Q: A phenylalanine sits among the charged residues of a helix on this target. What is the protein, and what is meant to bind it?

A: It is a YolD-like family protein from Bacillaceae, possibly a single domain, and the binder is a nanobody. All structures and binding outcomes here are computed predictions, not measurements.

Q: The target sequence is MDDRGSKKWSAMMLPEHIKMLKEVQREYYLEEKPALDEQQLEEINFKLTLAQKDHLLVDVKYYISGEFKHIKGHVDTIDYTNRYIRIDNNKLEPTNIIEVLITSGT

The starting nanobody is QVQLVESGGGLVQAGGSLRLSCAASGFTISDYMAWWYRQAPGKEREWVAAIRALKGTTWYADSVKGRFTISRDNAKNTVYLQMNSLKPEDTAVYYCNVEKDGYYDPEDDYWGQGTQVTVSA

Predicted structure:
């Protein structure tokens, strides 16, 4: 019976139980990698190229290990032969880039 | 010798049309993305339109969307910009630019000398 008070059982949570709950919660929020079609890939390449040419700031949405991350910076290098794109000091795998927004330096 | 030559600029009244041409020699445009840029006096150069010459996919700046059309003729090694419904704010020198598509070489970035477009009120 749980009539001993819900506050009693809450106060008995051990650190290892908290860690386990956080791990379950983290796995619950993992996202699947989007499959991009040809038009989306062309749009990404176009925006990276435009931003490089015009020295514009970009916000790159990047998929890694089940999460989306955002990297902001200027496009330094676009190198599909060696399979990397450099945004400031960040080297990115092109196939993990999901979306590119040119943030106005305006 | 690699060369881009723009032509077709001129003076036109607002609401009018012009067609710019960019003839390429010394290389094959189908391997490139082609770009039109413009620069008005006292302003920074701005992008206008782009085309991936092989596939024909096009992109436009918001300020010209619906009025300008970029195209190419790979057999003539030429890129075009059809400009309709011209406004005084379209007055600028227009530049053709090409940049390698696919296996890229950043030093394959070629520019023409530009053609003047003047739109009178």

How do they meet?

A: Numbering runs sequentially along each chain, not by an antibody scheme. That phenylalanine, the target's Phe46, is covered by the binder's Trp35, Trp47, Ala50 and Trp59. The binder's CDR2 faces the target's acidic Glu42, while Asn97, Glu99 and Asp109 of CDR3 surround the target's Lys53.

Q: Is any binding benefit predicted from N97I with D109N?

A: None; the pair is a predicted liability. The hydrogen bond from Asn97 and the salt bridge from Asp109 to the target's Lys53 both vanish. That probably outweighs a new contact between the binder's Met33 and the target's Phe46, though neither change can be blamed alone.

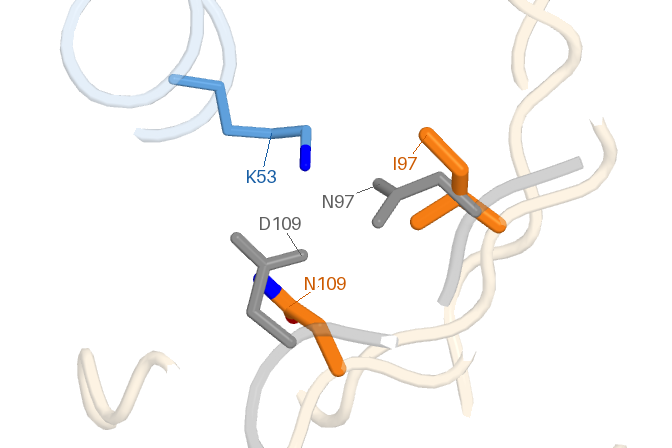
N97I and D109N near Lys53, with old side chains in gray, new ones in orange and target residues in blue. Throughout, dashed lines are the polar contacts of just the one model drawn; the description keeps to bonds found in a majority of the models.

Q: Judge the D109E mutant: does predicted binding drop?

A: No, it holds steady. Glutamate is longer but carries the same charge, and it keeps the salt bridge to the target's Lys53.

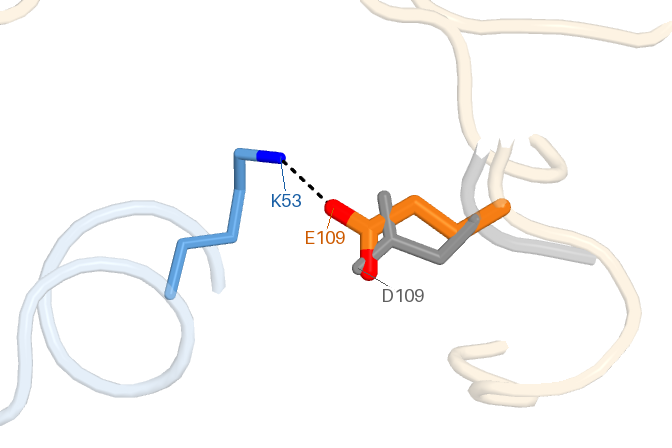
D109E beside the target's Lys53.

Q: Suppose N97D were present. Would the binder be poorer?

A: No, it is predicted to be about as good. The hydrogen bond to the target's Lys53 becomes a salt bridge, but with other acids already around that lysine, more charge may add little.

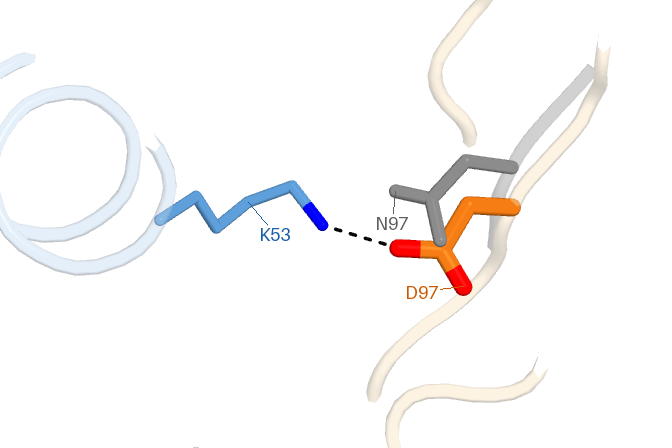
N97D beside the target's Lys53.

Q: Is the R52N mutant stronger than the running best, still the starting design?

A: Yes, it is predicted to be stronger, and the change is kept. Arg52 in CDR2 forms a salt bridge with the target's Glu42 and a hydrogen bond with Asn45; asparagine just hydrogen-bonds to Glu42. The binder's Thr57 also stops leaning on Glu42. These contacts don't explain the gain, though a shorter side chain may fit more easily.

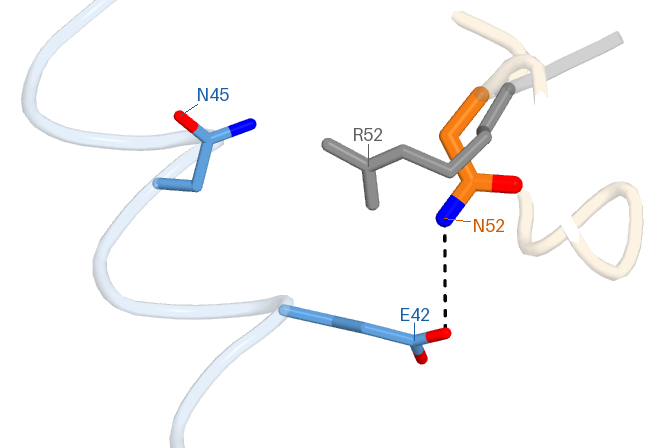
R52N with the target's Glu42 and Asn45.

Q: Any benefit from K55H, also in CDR2?

A: No predicted benefit, and no harm. Histidine stays against the target's Glu38 and replaces the salt bridge with a hydrogen bond, so a full positive charge seems unnecessary.

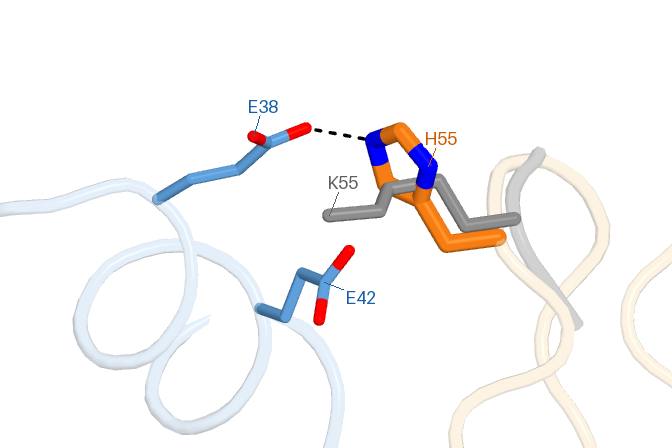
K55H with the target's Glu38 and Glu42.

Q: Judge W35D with N97W: does binding drop?

A: Yes, the predicted drop is large, and the complex can no longer be modelled reliably. Trp35 in CDR1 normally spans the target's Phe46, Thr49, Leu50 and Lys53, a largely nonpolar surface ill suited to aspartate. Tryptophan at 97 also puts bulk where asparagine hydrogen-bonds to Lys53. Either change could be responsible.

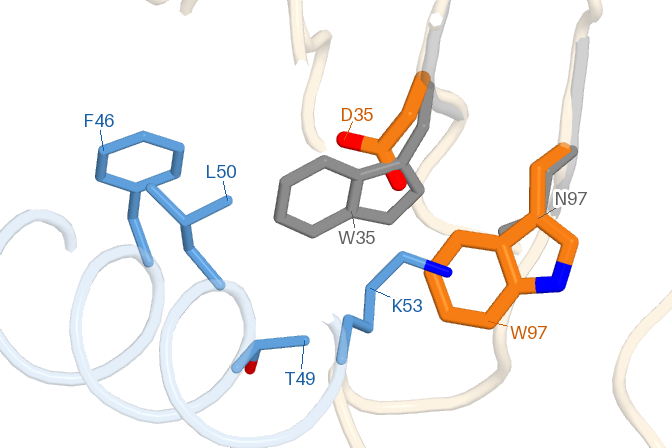
W35D and N97W laid onto the earlier design's pose, with the target's Phe46, Thr49, Leu50 and Lys53.

Q: Suppose D109E were added now, alongside Asn52. Would the binder be poorer?

A: No, about as good in the prediction. In this background Asp109 only grazes the target's Lys53, and glutamate restores the salt bridge to no evident advantage.

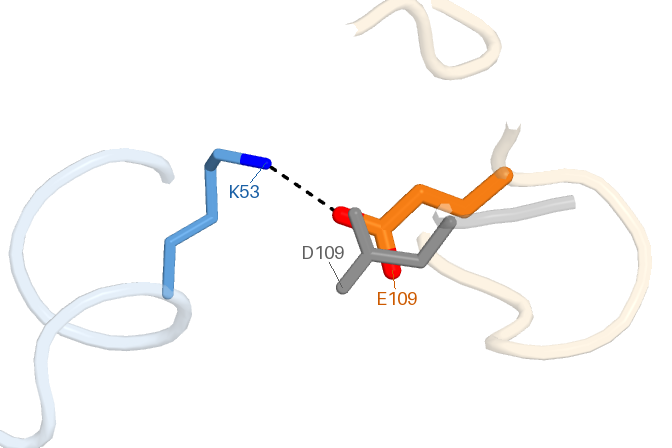
D109E and the target's Lys53 in the Asn52 background.

Q: Is the Y104L mutant, in CDR3, stronger than the running best?

A: No, it is predicted to be equivalent. Tyrosine rests against the target's Gln52, and leucine does too while reaching Thr49. The aromatic ring appears dispensable here.

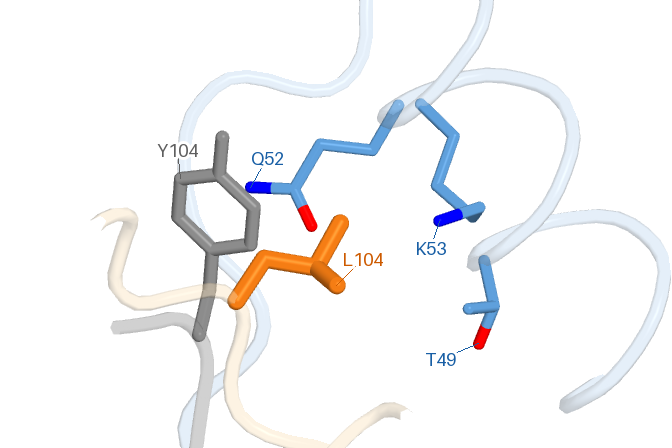
Y104L with the target's Thr49, Gln52 and Lys53.

Q: Any benefit from D109T?

A: Neither benefit nor harm is predicted. Threonine gives up aspartate's faint contact with the target's Lys53, suggesting that position 109 contributes little in this background.

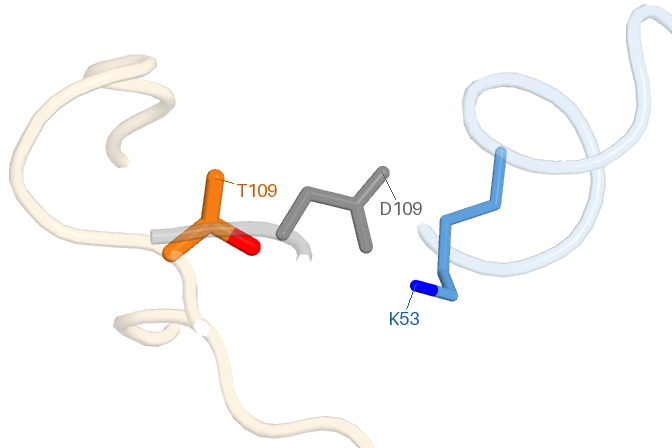
D109T near the target's Lys53.

Q: Judge Y104V: does predicted binding drop?

A: No, it holds. The smaller valine only brushes the target's Gln52, so the tyrosine's packing there seems to count for little.

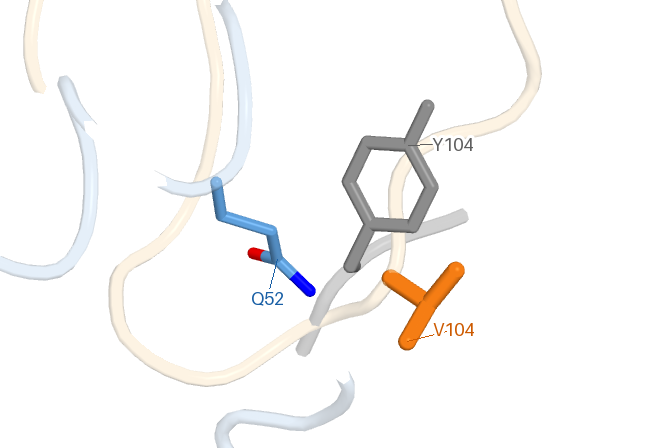
Y104V near the target's Gln52.

Q: Suppose E99N were present. Would the binder be poorer?

A: No, it is predicted to be better, and Asn99 joins Asn52 in the running best. Glu99 lies against the target's Lys53, whereas asparagine only skims Thr49. The gain probably comes from the rest of CDR3 settling: Gly102 makes a backbone-to-backbone hydrogen bond with the target's Tyr80, Tyr103 meets its Asp79, and Tyr104 now lies against Lys53.

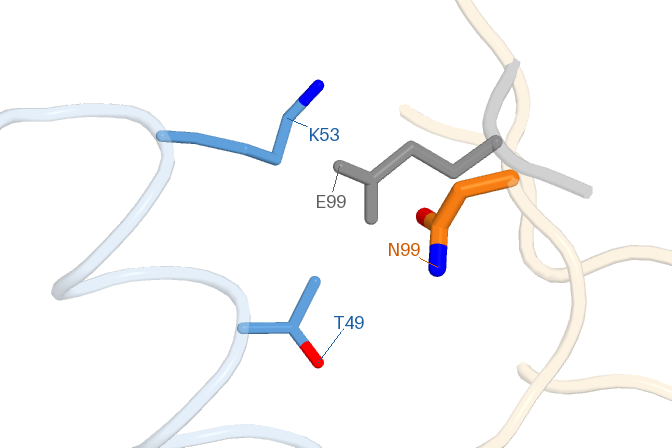
E99N with the target's Thr49 and Lys53.

Q: Is the Y104P mutant stronger than the running best?

A: No, it is predicted to be weaker. Proline still contacts the target's Gln52 and Lys53, but loses the backbone hydrogen bond that Tyr104 now makes with Ile78 on a target strand. The bond from Gly102 to Tyr80 goes too, although Tyr103 gains one to Asp79. Proline's missing amide hydrogen and rigid ring probably disrupt the backbone pairing.

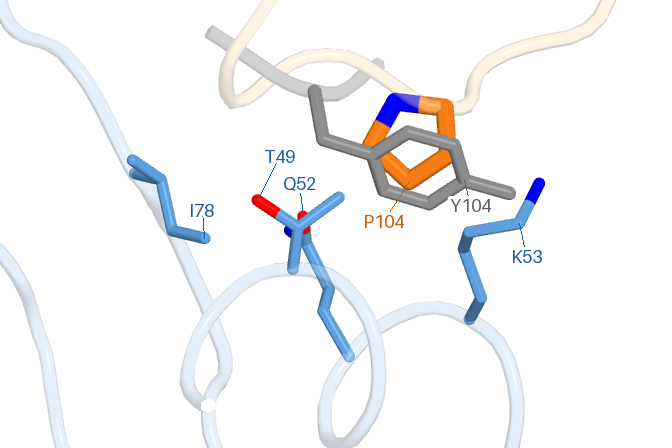
Y104P with the target's Thr49, Gln52, Lys53 and Ile78.

Q: Any benefit from W59F with P106N?

A: None; the pair is predicted to be a large liability. Trp59 in CDR2 covers the target's Glu42, Glu43 and Phe46 and hydrogen-bonds to Glu43. Phenylalanine, smaller and without a donor, keeps only Phe46. Position 106 stays off the target with either residue, yet CDR3 loses its hold on Ile78 and Asp79. Losing proline may loosen that loop, so the blame cannot be assigned.

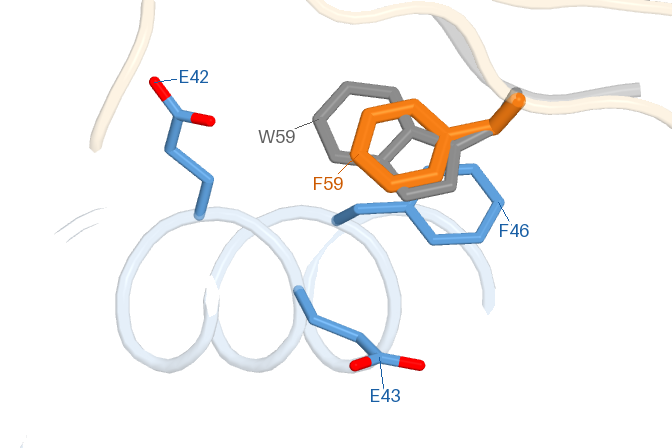
W59F with the target's Glu42, Glu43 and Phe46.

Q: Judge G102W: does binding drop?

A: No, predicted binding is level. Tryptophan keeps the backbone bond to the target's Tyr80 and adds side-chain packing there, while the binder's Tyr104 gains packing against Ile78. Glycine's backbone bond to the target's Asn45 is lost, perhaps cancelling those gains.

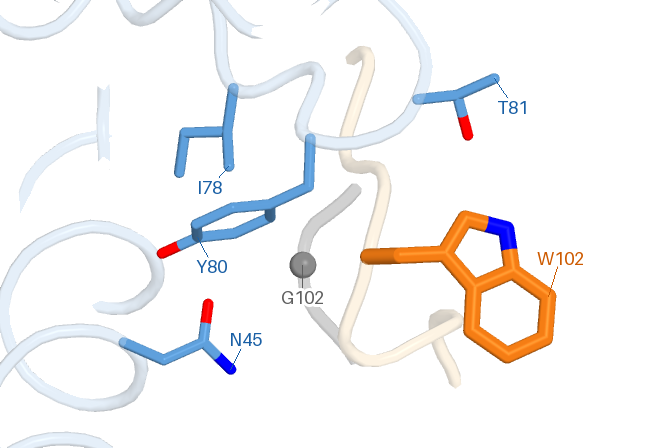
G102W with the target's Asn45, Ile78, Tyr80 and Thr81.

Q: Suppose D101S and Y103N were present. Would the binder be poorer?

A: No, it is expected to be about as good. Serine drops a marginal contact with the target's Asn45. Asn103 stays against Asp79 and adds hydrogen bonds to Thr81 and the Tyr80 backbone, but the binder's Gly102 loses its own bond to Tyr80. It looks like an even trade.

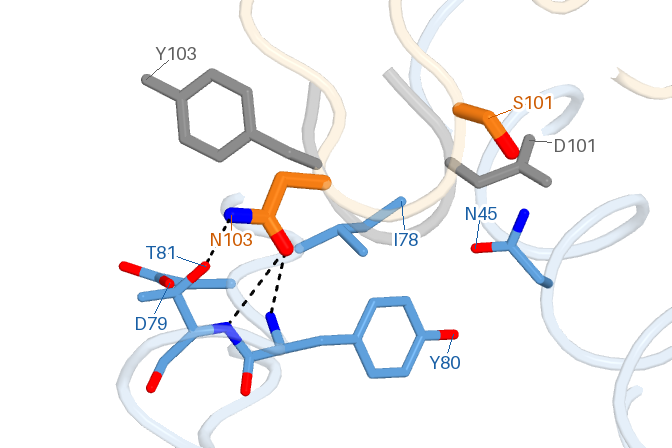
Y103N and D101S with the target's Asn45, Ile78, Asp79, Tyr80 and Thr81.

Q: Is the mutant with M33I and Y103I stronger than the running best?

A: No, weaker by prediction. Isoleucine at 33 loses methionine's contact with the target's Phe46, and at 103 it loses tyrosine's contact with Asp79. CDR3's backbone bonds to Ile78 and Tyr80 also disappear. Branched side chains may fit poorly, but the two effects can't be separated.

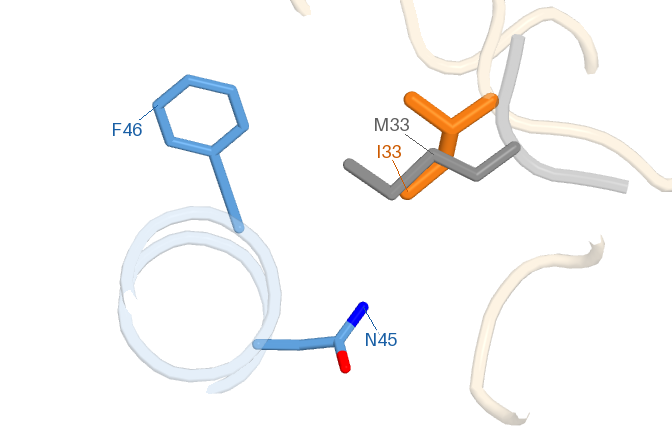
M33I with the target's Asn45 and Phe46.

Q: Any benefit from N97Y?

A: None, and the predicted loss is large. Tyrosine retains a hydrogen bond to the target's Lys53 and even adds packing, but Tyr103 leaves Asp79 and Tyr104 loses its backbone bond to Ile78. Bulk at the base of CDR3 probably displaces the loop.

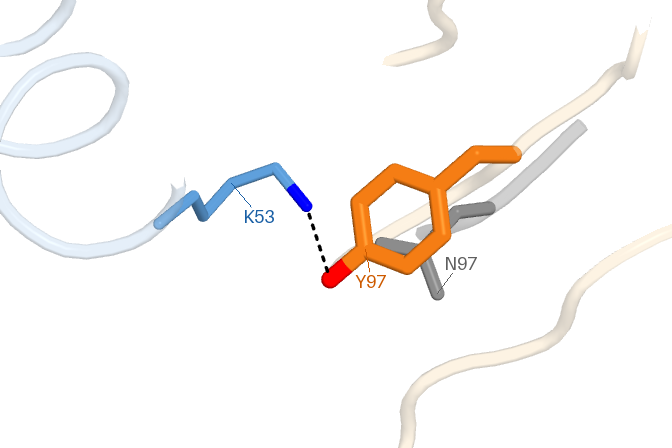
N97Y beside the target's Lys53.

Q: Judge K55G with G102W: does binding drop?

A: No, predicted binding climbs, and both changes are kept. Glycine gives up the lysine's salt bridges to the target's Glu38 and Glu42, while Trp102 now nestles against Leu41, Glu42, Asn45 and Tyr80, keeping the backbone bond. This comes despite the binder's Thr57 losing its bond to Glu42 and Asp101 approaching that like charge. Since G102W alone is neutral, removing the lysine may make room for the ring, though K55G is never tested alone.

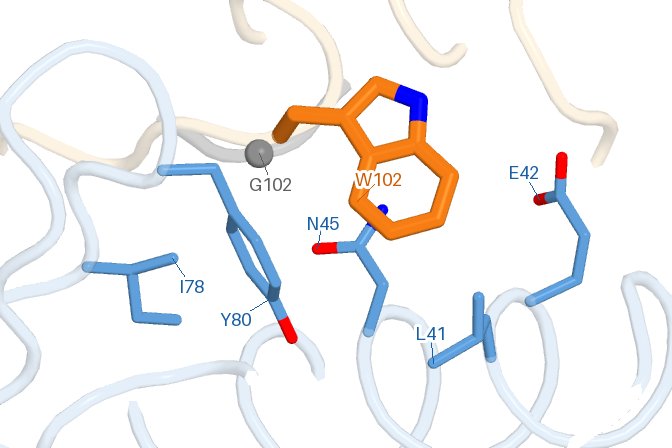
G102W with the target's Leu41, Glu42, Asn45, Ile78 and Tyr80.

Q: Suppose E107D were present. Would the binder be poorer?

A: No, it is predicted to be much the same. Neither acid makes lasting contact with the target from this CDR3 position.

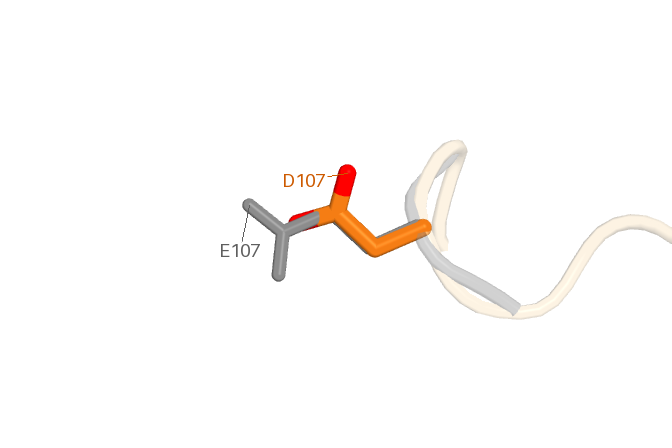
E107D, with no target residue close enough to be drawn.

Q: Which design is best overall?

A: The one carrying R52N, K55G, E99N and G102W. It is predicted to bind far better than the start, with a confidently modelled interface.

Its sequence is QVQLVESGGGLVQAGGSLRLSCAASGFTISDYMAWWYRQAPGKEREWVAAINALGGTTWYADSVKGRFTISRDNAKNTVYLQMNSLKPEDTAVYYCNVNKDWYYDPEDDYWGQGTQVTVSA

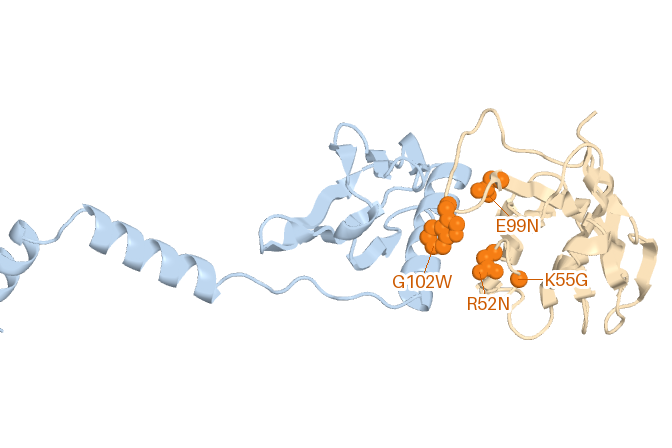
The final complex, target in pale blue and binder in pale orange, with side chains that differ from the start as orange spheres.

Q: What does this target want from a binder?

A: The predictions favor an aromatic cover over the target's Phe46 and Leu50, built from the binder's Trp35, Trp47 and Trp59, with Met33 alongside. The binder's Tyr37 holds the target's Lys53 and Asp54, though it is never varied. Position 97 suits a small polar partner for Lys53, asparagine or aspartate, while 109 is tolerant.

They also favor a CDR3 whose backbone pairs with the target's Ile78 and Tyr80, apparently helped by asparagine at 99. Near the target's Glu42, they prefer asparagine at 52 and glycine at 55 together with tryptophan at 102, even at the cost of salt bridges.

Avoid a bulky aromatic at 97 and proline at 104, and be wary of replacing Trp35 or Trp59, although the evidence there comes only from paired changes. Above all, the predictions warn against a local contact that costs CDR3 its backbone bond to the target's Ile78.